Mutating a nanobody against a bacterial mRNA interferase

The target was a bacterial mRNA interferase: MMRRGDIHAVDLDPGRGSEANKRRPAIIVSNDAANATAARLGRGVLTVVPVTSNIDRVYPFQVLLPAAVTGLARDSKAQAEQVRSIAVERVGERLGVVPNAIMLEVADALRLHLGL

The starting nanobody, numbered sequentially along its chain, was: QVQLVESGGGSVQAGGSLRLSCAASGYTSRLYFVGWFRQAPGKEREGVAALRVSVGVAYYADSVKGRFTVSLDNAKNTVYLQMNSLKPEDTALYYCAAAVSRSWYGLRPEQFDYWGQGTQVTVSA

Structure prediction before any mutation:
Amino acid sequence: MMRRGDIHAVDLDPGRGSEANKRRPAIIVSNDAANATAARLGRGVLTVVPVTSNIDRVYPFQVLLPAAVTGLARDSKAQAEQVRSIAVERVGERLGVVPNAIMLEVADALRLHLGL
Amino acid sequence: QVQLVESGGGSVQAGGSLRLSCAASGYTSRLYFVGWFRQAPGKEREGVAALRVSVGVAYYADSVKGRFTVSLDNAKNTVYLQMNSLKPEDTALYYCAAAVSRSWYGLRPEQFDYWGQGTQVTVSA
Repeated sequence: MMRRGDIHAVDLDPGRGSEANKRRPAIIVSNDAANATAARLGRGVLTVVPVTSNIDRVYPFQVLLPAAVTGLARDSKAQAEQVRSIAVERVGERLGVVPNAIMLEVADALRLHLGL
Repeated sequence: QVQLVESGGGSVQAGGSLRLSCAASGYTSRLYFVGWFRQAPGKEREGVAALRVSVGVAYYADSVKGRFTVSLDNAKNTVYLQMNSLKPEDTALYYCAAAVSRSWYGLRPEQFDYWGQGTQVTVSA
């Protein structure tokens, strides 16, 4: 159920300063072998990229997520600079999916931000 | 390097239609956005329409929404602007533009890295 490229509601609290917080959409970016293991055990971690509907400015380490192709309620952006590990218990319902072409852009944004 | 060459401009009476073409050549595999800007005499260059290349999602200035359609033919590396219900205020030099960055601040010239030389569109009352 939790696959790389799926968008789920995720509880990101608590956060500090400029960290993404609250319950919001996030893209699962961890590989599916790891995702399947965490799901099977009911414990462990996933890696996610938080999503926000604040798209006034989309930086090179962020990715615009059109509602029309993702199933999100509004045009949004993926914040690769907010990538984080979360406990599998924090993952809620599936809200949508990122098309493969856009997942390549998310991967590029992560590489850019992480210096890889 | 990317080269952009526009064509299809011309003169038309109000209510008419024109289709602009922009042939892209060179290193086009990294283009994230392609689109159209325009500049009327004495005014600043303004965004008209853009496409997100990877998924074909279009963005339009409010002044042209519903009248203009941007599209891309990937096989020909050609972006089109179909302009319907033209008005005299659409008279401008139309530029094709392309961006290699996924940055987005709306339809702003600062986001675009490559520009064509422009094609004139003149709409008579």

All structures and changes in binding described here were predicted, not measured.

The first trial combined Y32K in the nanobody's CDR1 with R102W in CDR3, and came out far behind the start in the prediction. Y32 had rested against the target's helix at E105, while R102 lay against D108 and A109 and hydrogen-bonded to the backbone of target P60. The variant could not be placed reliably, so neither mutation could be singled out. The start remained the reference, the best design so far.

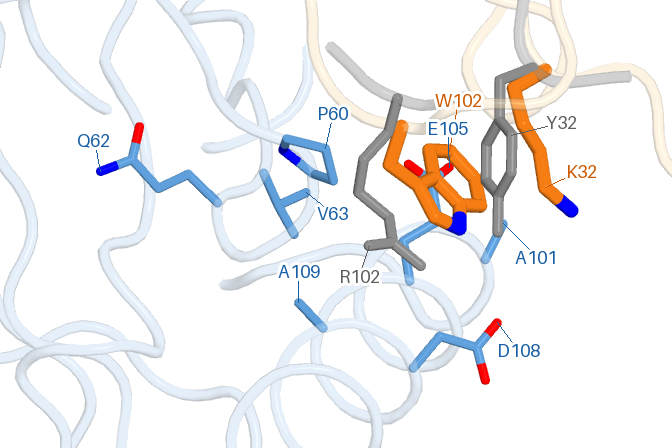
Y32K and R102W laid onto the earlier pose near target P60, E105 and D108, with old side chains gray, new ones orange and target residues blue. Dashes in these pictures mark polar contacts in a single prediction; the text goes by what most predictions agree on, which may be fewer bonds.

S54P, in CDR2, was predicted to impair binding severely. The serine had hydrogen-bonded to target E105. Proline has no hydroxyl and constrains the backbone, either of which may have mattered, but no dependable complex emerged to show it.

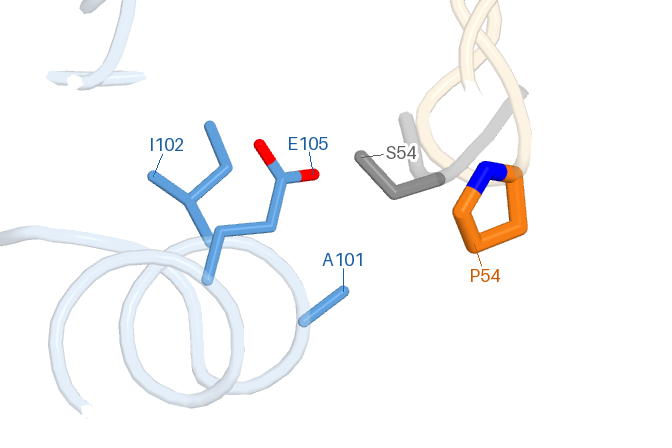
S54P beside target A101, I102 and E105.

With R102V and W104Y together, the modelled interaction got much weaker. W104 had covered target V58 and L64, its backbone hydrogen-bonded to that of V58. The new binding geometry was uncertain, though valine lacks arginine's reach and tyrosine offers less nonpolar surface than tryptophan.

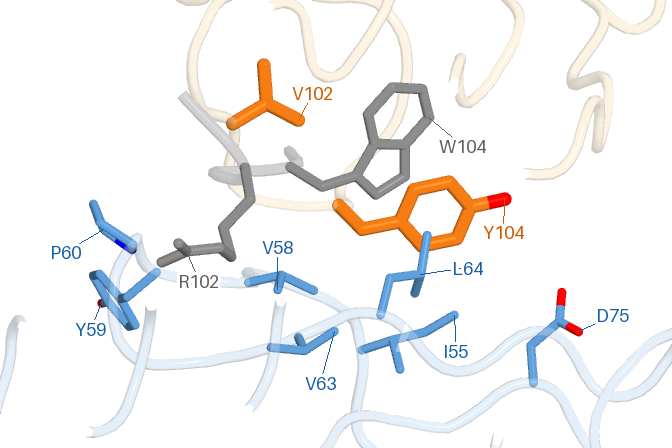
R102V and W104Y laid onto the earlier pose, with target V58, P60 and L64.

Y32I with W104F was inferior by the score. The pair removed the ring lying against target E105 and shrank the one over V58 and L64. Either could have loosened the fit, but the model settled on no trustworthy arrangement.

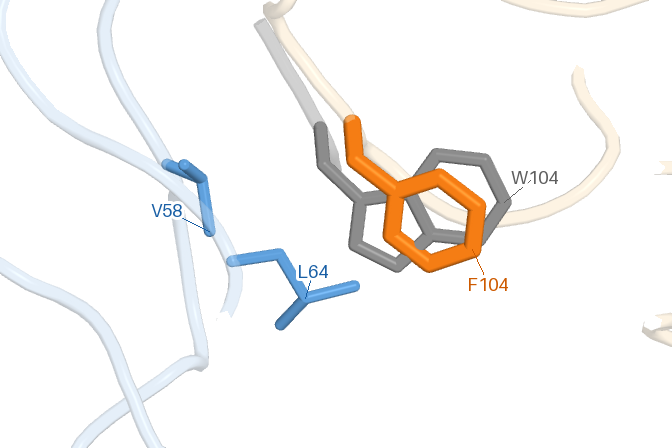
W104F with target V58 and L64.

Y59N, in the nanobody's CDR2, was predicted to be very damaging. The tyrosine had leaned on L64 in a target strand. A short polar amide would probably cover that leucine poorly, although the variant's position was too uncertain to check.

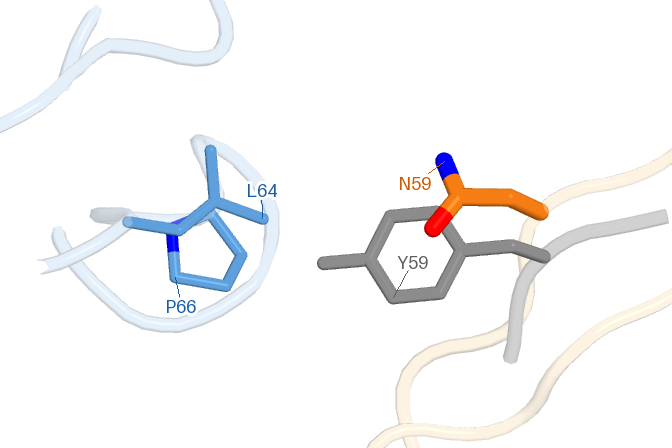
Nanobody Y59N near target L64 and P66.

W104L alone came out behind in the prediction, with no reliable placement. Since leucine is also nonpolar, the patch at target V58 and L64 seemed to need tryptophan's breadth as well as its hydrophobicity.

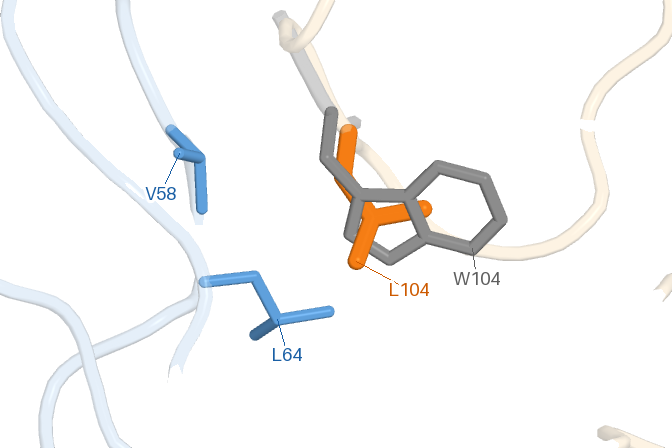
W104L beside target V58 and L64.

S54H made the modelled interaction far weaker. Whether histidine could take over serine's hydrogen bond to target E105 was unclear, because the complex was poorly defined. Taken with proline, it suggested that this spot suited a small, unconstraining residue.

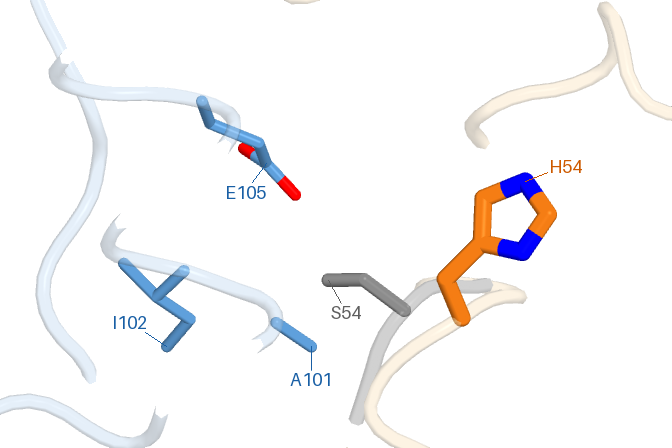
S54H with target A101, I102 and E105.

Y32F together with Q111T in CDR3 was predicted to improve binding, and became the reference. F32 still lay against target E105, so that contact did not need the hydroxyl, and position 111 had no lasting contact before or after. Elsewhere, nanobody F33 gained contact with target L64, and nanobody R52 with target I102. Closer nonpolar packing may explain the gain, but neither mutation was tested alone.

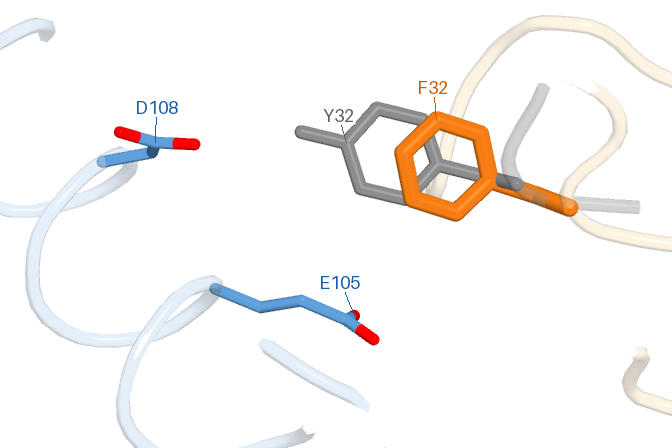
Y32F near target E105 and D108.

S103A, in CDR3, came out ahead in the prediction and was carried forward. In the reference, the serine had only grazed the target loop at V58, Y59 and P60, whereas alanine settled against P60. A methyl group plausibly suited the proline ring better than a hydroxyl did, even though nanobody V55 lost touch with target V69.

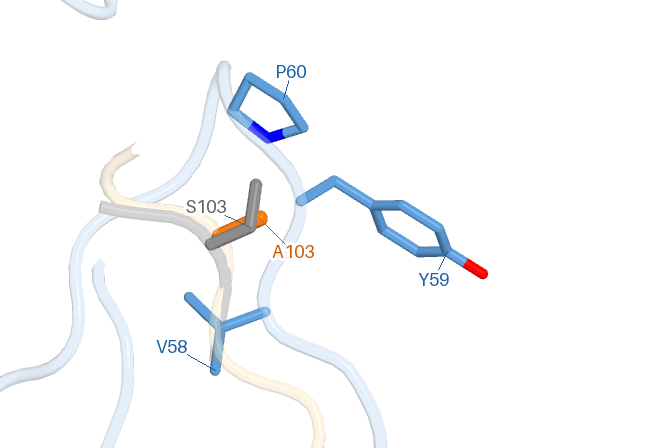
S103A at target V58, Y59 and P60.

S54K with Y105E in CDR3 was far inferior by the score. K54 lost the hydrogen bond to target E105 and found no stable partner. The new glutamate formed a salt bridge with target R57 but gave up the tyrosine's contact with target Y59. Nanobody R52 also left target I102, while R102 picked up target V63. The new charge pair apparently could not offset the losses.

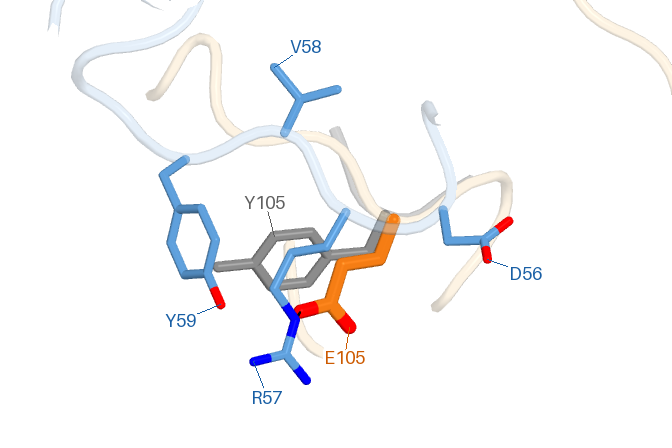
Y105E with target D56, R57, V58 and Y59.

R102W by itself was predicted to impair binding. Tryptophan kept the backbone hydrogen bond to target P60, added one to the Q62 backbone, and spread onto V63 and E105. However, the salt bridge that arginine made with target D108 in this reference disappeared, as did the bond from nanobody S54 to target E105. Beside this acidic helix, positive charge seemed worth more than extra surface.

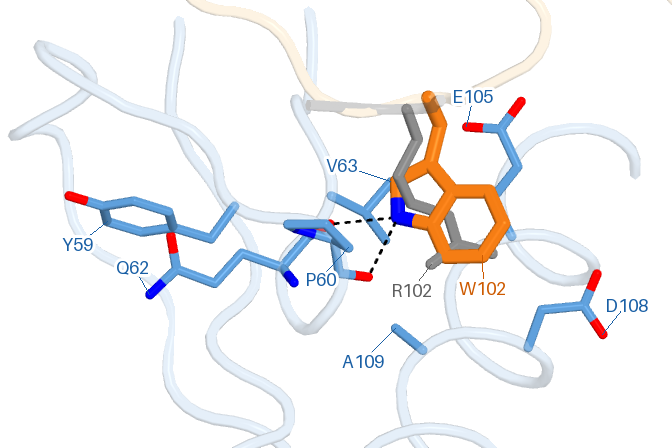
R102W among target P60, Q62, V63, E105 and D108.

R52Y, in CDR2, made the modelled interaction much stronger and gave the new reference. Tyrosine preserved arginine's hydrogen bond to the target L64 backbone and its contacts with L64 and I102, and also reached P66. Arginine's salt bridge to target E105 went, but nanobody R30 formed one instead, and V55 closed onto target V69 and P99. An aromatic ring probably fitted this largely nonpolar surface better. Nanobody S54 lost its hydrogen bond to E105, so that bond was evidently dispensable here.

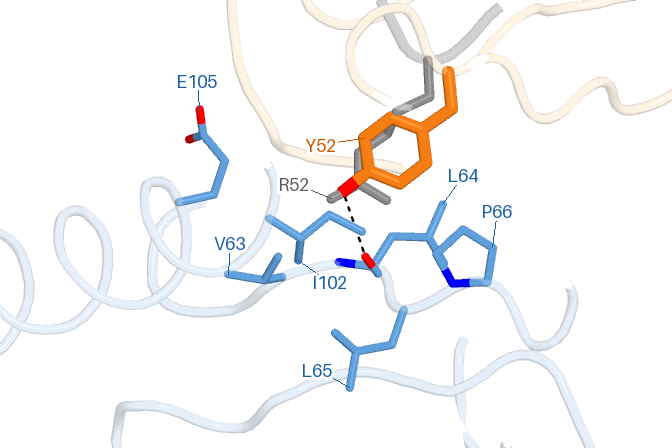
R52Y with target L64, P66, I102 and E105.

R108D, in CDR3, was predicted to be tolerated without benefit, and was not kept. It removed a positive charge near target R57, and although the aspartate found no regular partner, nanobody E110 formed a salt bridge with R57. The contacts did not explain why this brought no gain.

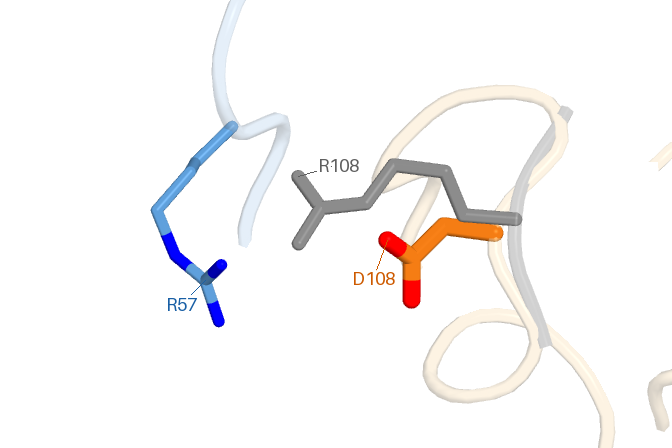
Nanobody R108D near target R57.

R102I came out behind the reference in the prediction. Isoleucine touched target P60 and E105, but lost the hydrogen bond to the P60 backbone, the packing against D108 and A109, and the salt bridges to E105 and D108. Nanobody Y52 and S54 gained hydrogen bonds to target E105, and A103 reached target Y59, without making up the difference. This again pointed to a long, positive side chain at 102.

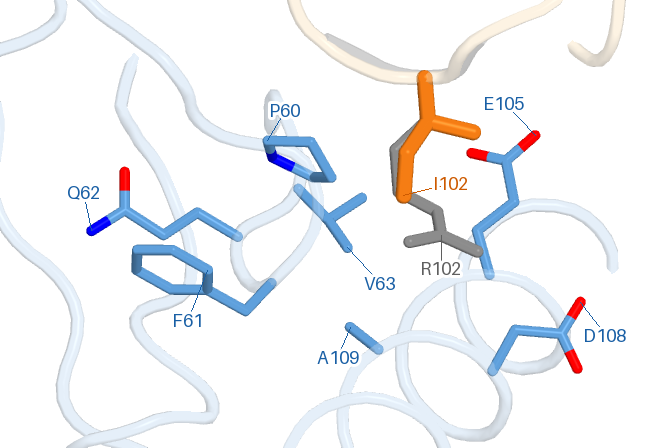
R102I with target P60, E105, D108 and A109.

R30S with Y105M drew about level in the prediction, leaving the reference in place. Methionine stayed against target R57 but missed target Y59, and nanobody R108 no longer sat near R57. Target E105 lost its salt bridges to R30 and R102 while gaining hydrogen bonds from Y52 and S54, an exchange that may have roughly balanced.

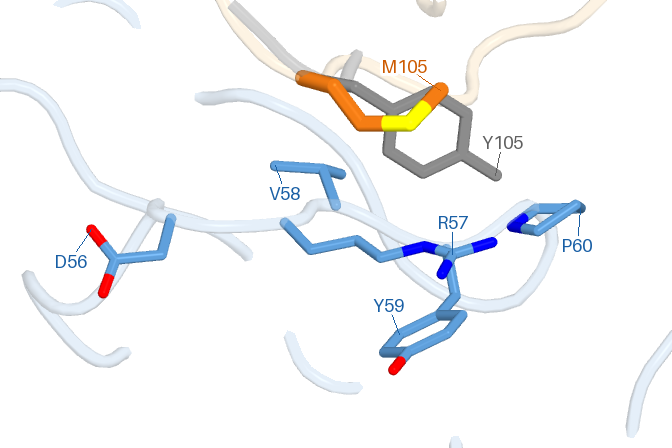
Y105M near target R57, Y59 and P60.

Y105M alone left the modelled interaction essentially unchanged and was not adopted. Contact with target R57 again survived while that with target Y59 went. Nanobody V55 lost target P99, and the close approach of R108 to R57 was relieved. A flexible nonpolar chain appeared to be an adequate substitute for the ring.

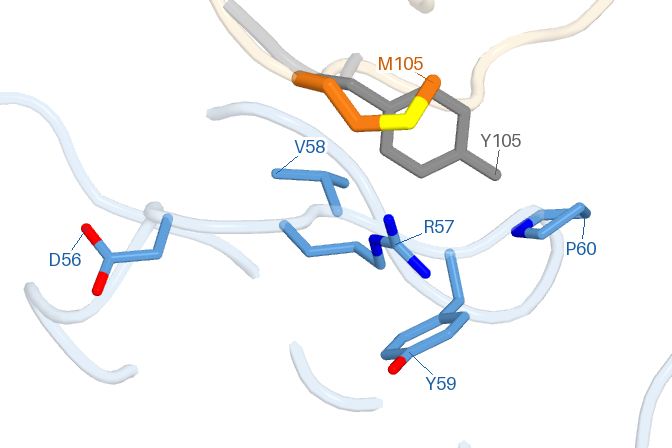
Y105M along the target loop from D56 to P60.

R102F with W104E was predicted to be highly damaging. F102 retained only packing against target P60, and E104 merely brushed target R57 and V58, losing tryptophan's backbone hydrogen bond and its cover of V58 and L64. Nanobody A103 and Y105 lost their packing too, so CDR3 seemed to have loosened broadly, despite new hydrogen bonds from Y52 and S54 to target E105.

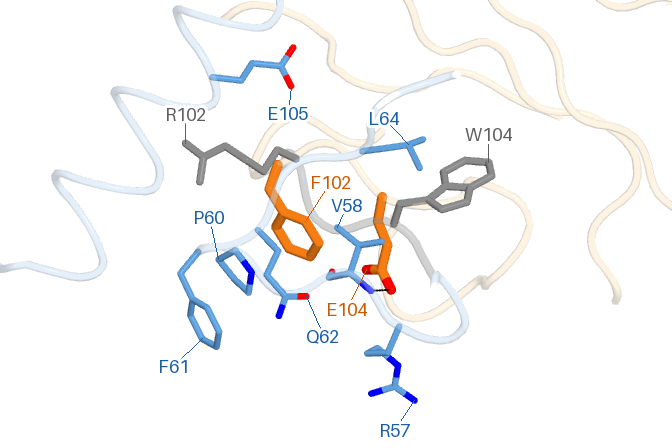
R102F and W104E with target R57, V58, P60 and L64.

The best design overall carried Y32F, R52Y, S103A and Q111T, and came out far ahead of the start in the prediction, with a confidently modelled interface. Its sequence was: QVQLVESGGGSVQAGGSLRLSCAASGYTSRLFFVGWFRQAPGKEREGVAALYVSVGVAYYADSVKGRFTVSLDNAKNTVYLQMNSLKPEDTALYYCAAAVSRAWYGLRPETFDYWGQGTQVTVSA

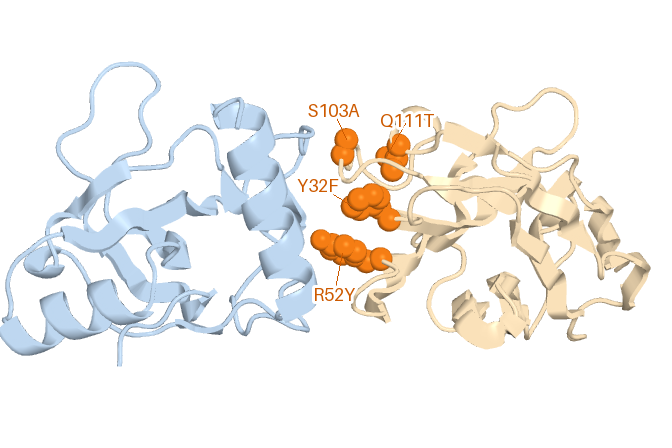
The whole final complex, with the target pale blue, the nanobody pale orange and side chains that differ from the start as orange spheres.

The predictions favored a binder that covered the target's nonpolar surface around L64, P66, V69, P99 and I102. Tyrosine at nanobody position 52 gave the clearest gain, combining a ring with a hydrogen bond to the target backbone, and F33, V55, V57 and Y59 supplied the surrounding packing. In CDR3, they favored arginine at 102 for the P60 backbone and the acidic E105 and D108, alanine at 103 against P60, and tryptophan at 104 over V58 and L64. Phenylalanine served at 32, while methionine at 105, aspartate at 108 and serine at 30 (tested only with Y105M) were tolerated.

They argued against replacing nanobody R102 with a neutral hydrophobic residue, shrinking W104, putting a short polar residue at 59, or exchanging S54 for proline or a bulky side chain. An added salt bridge to target R57 brought no predicted gain in either design that gained one.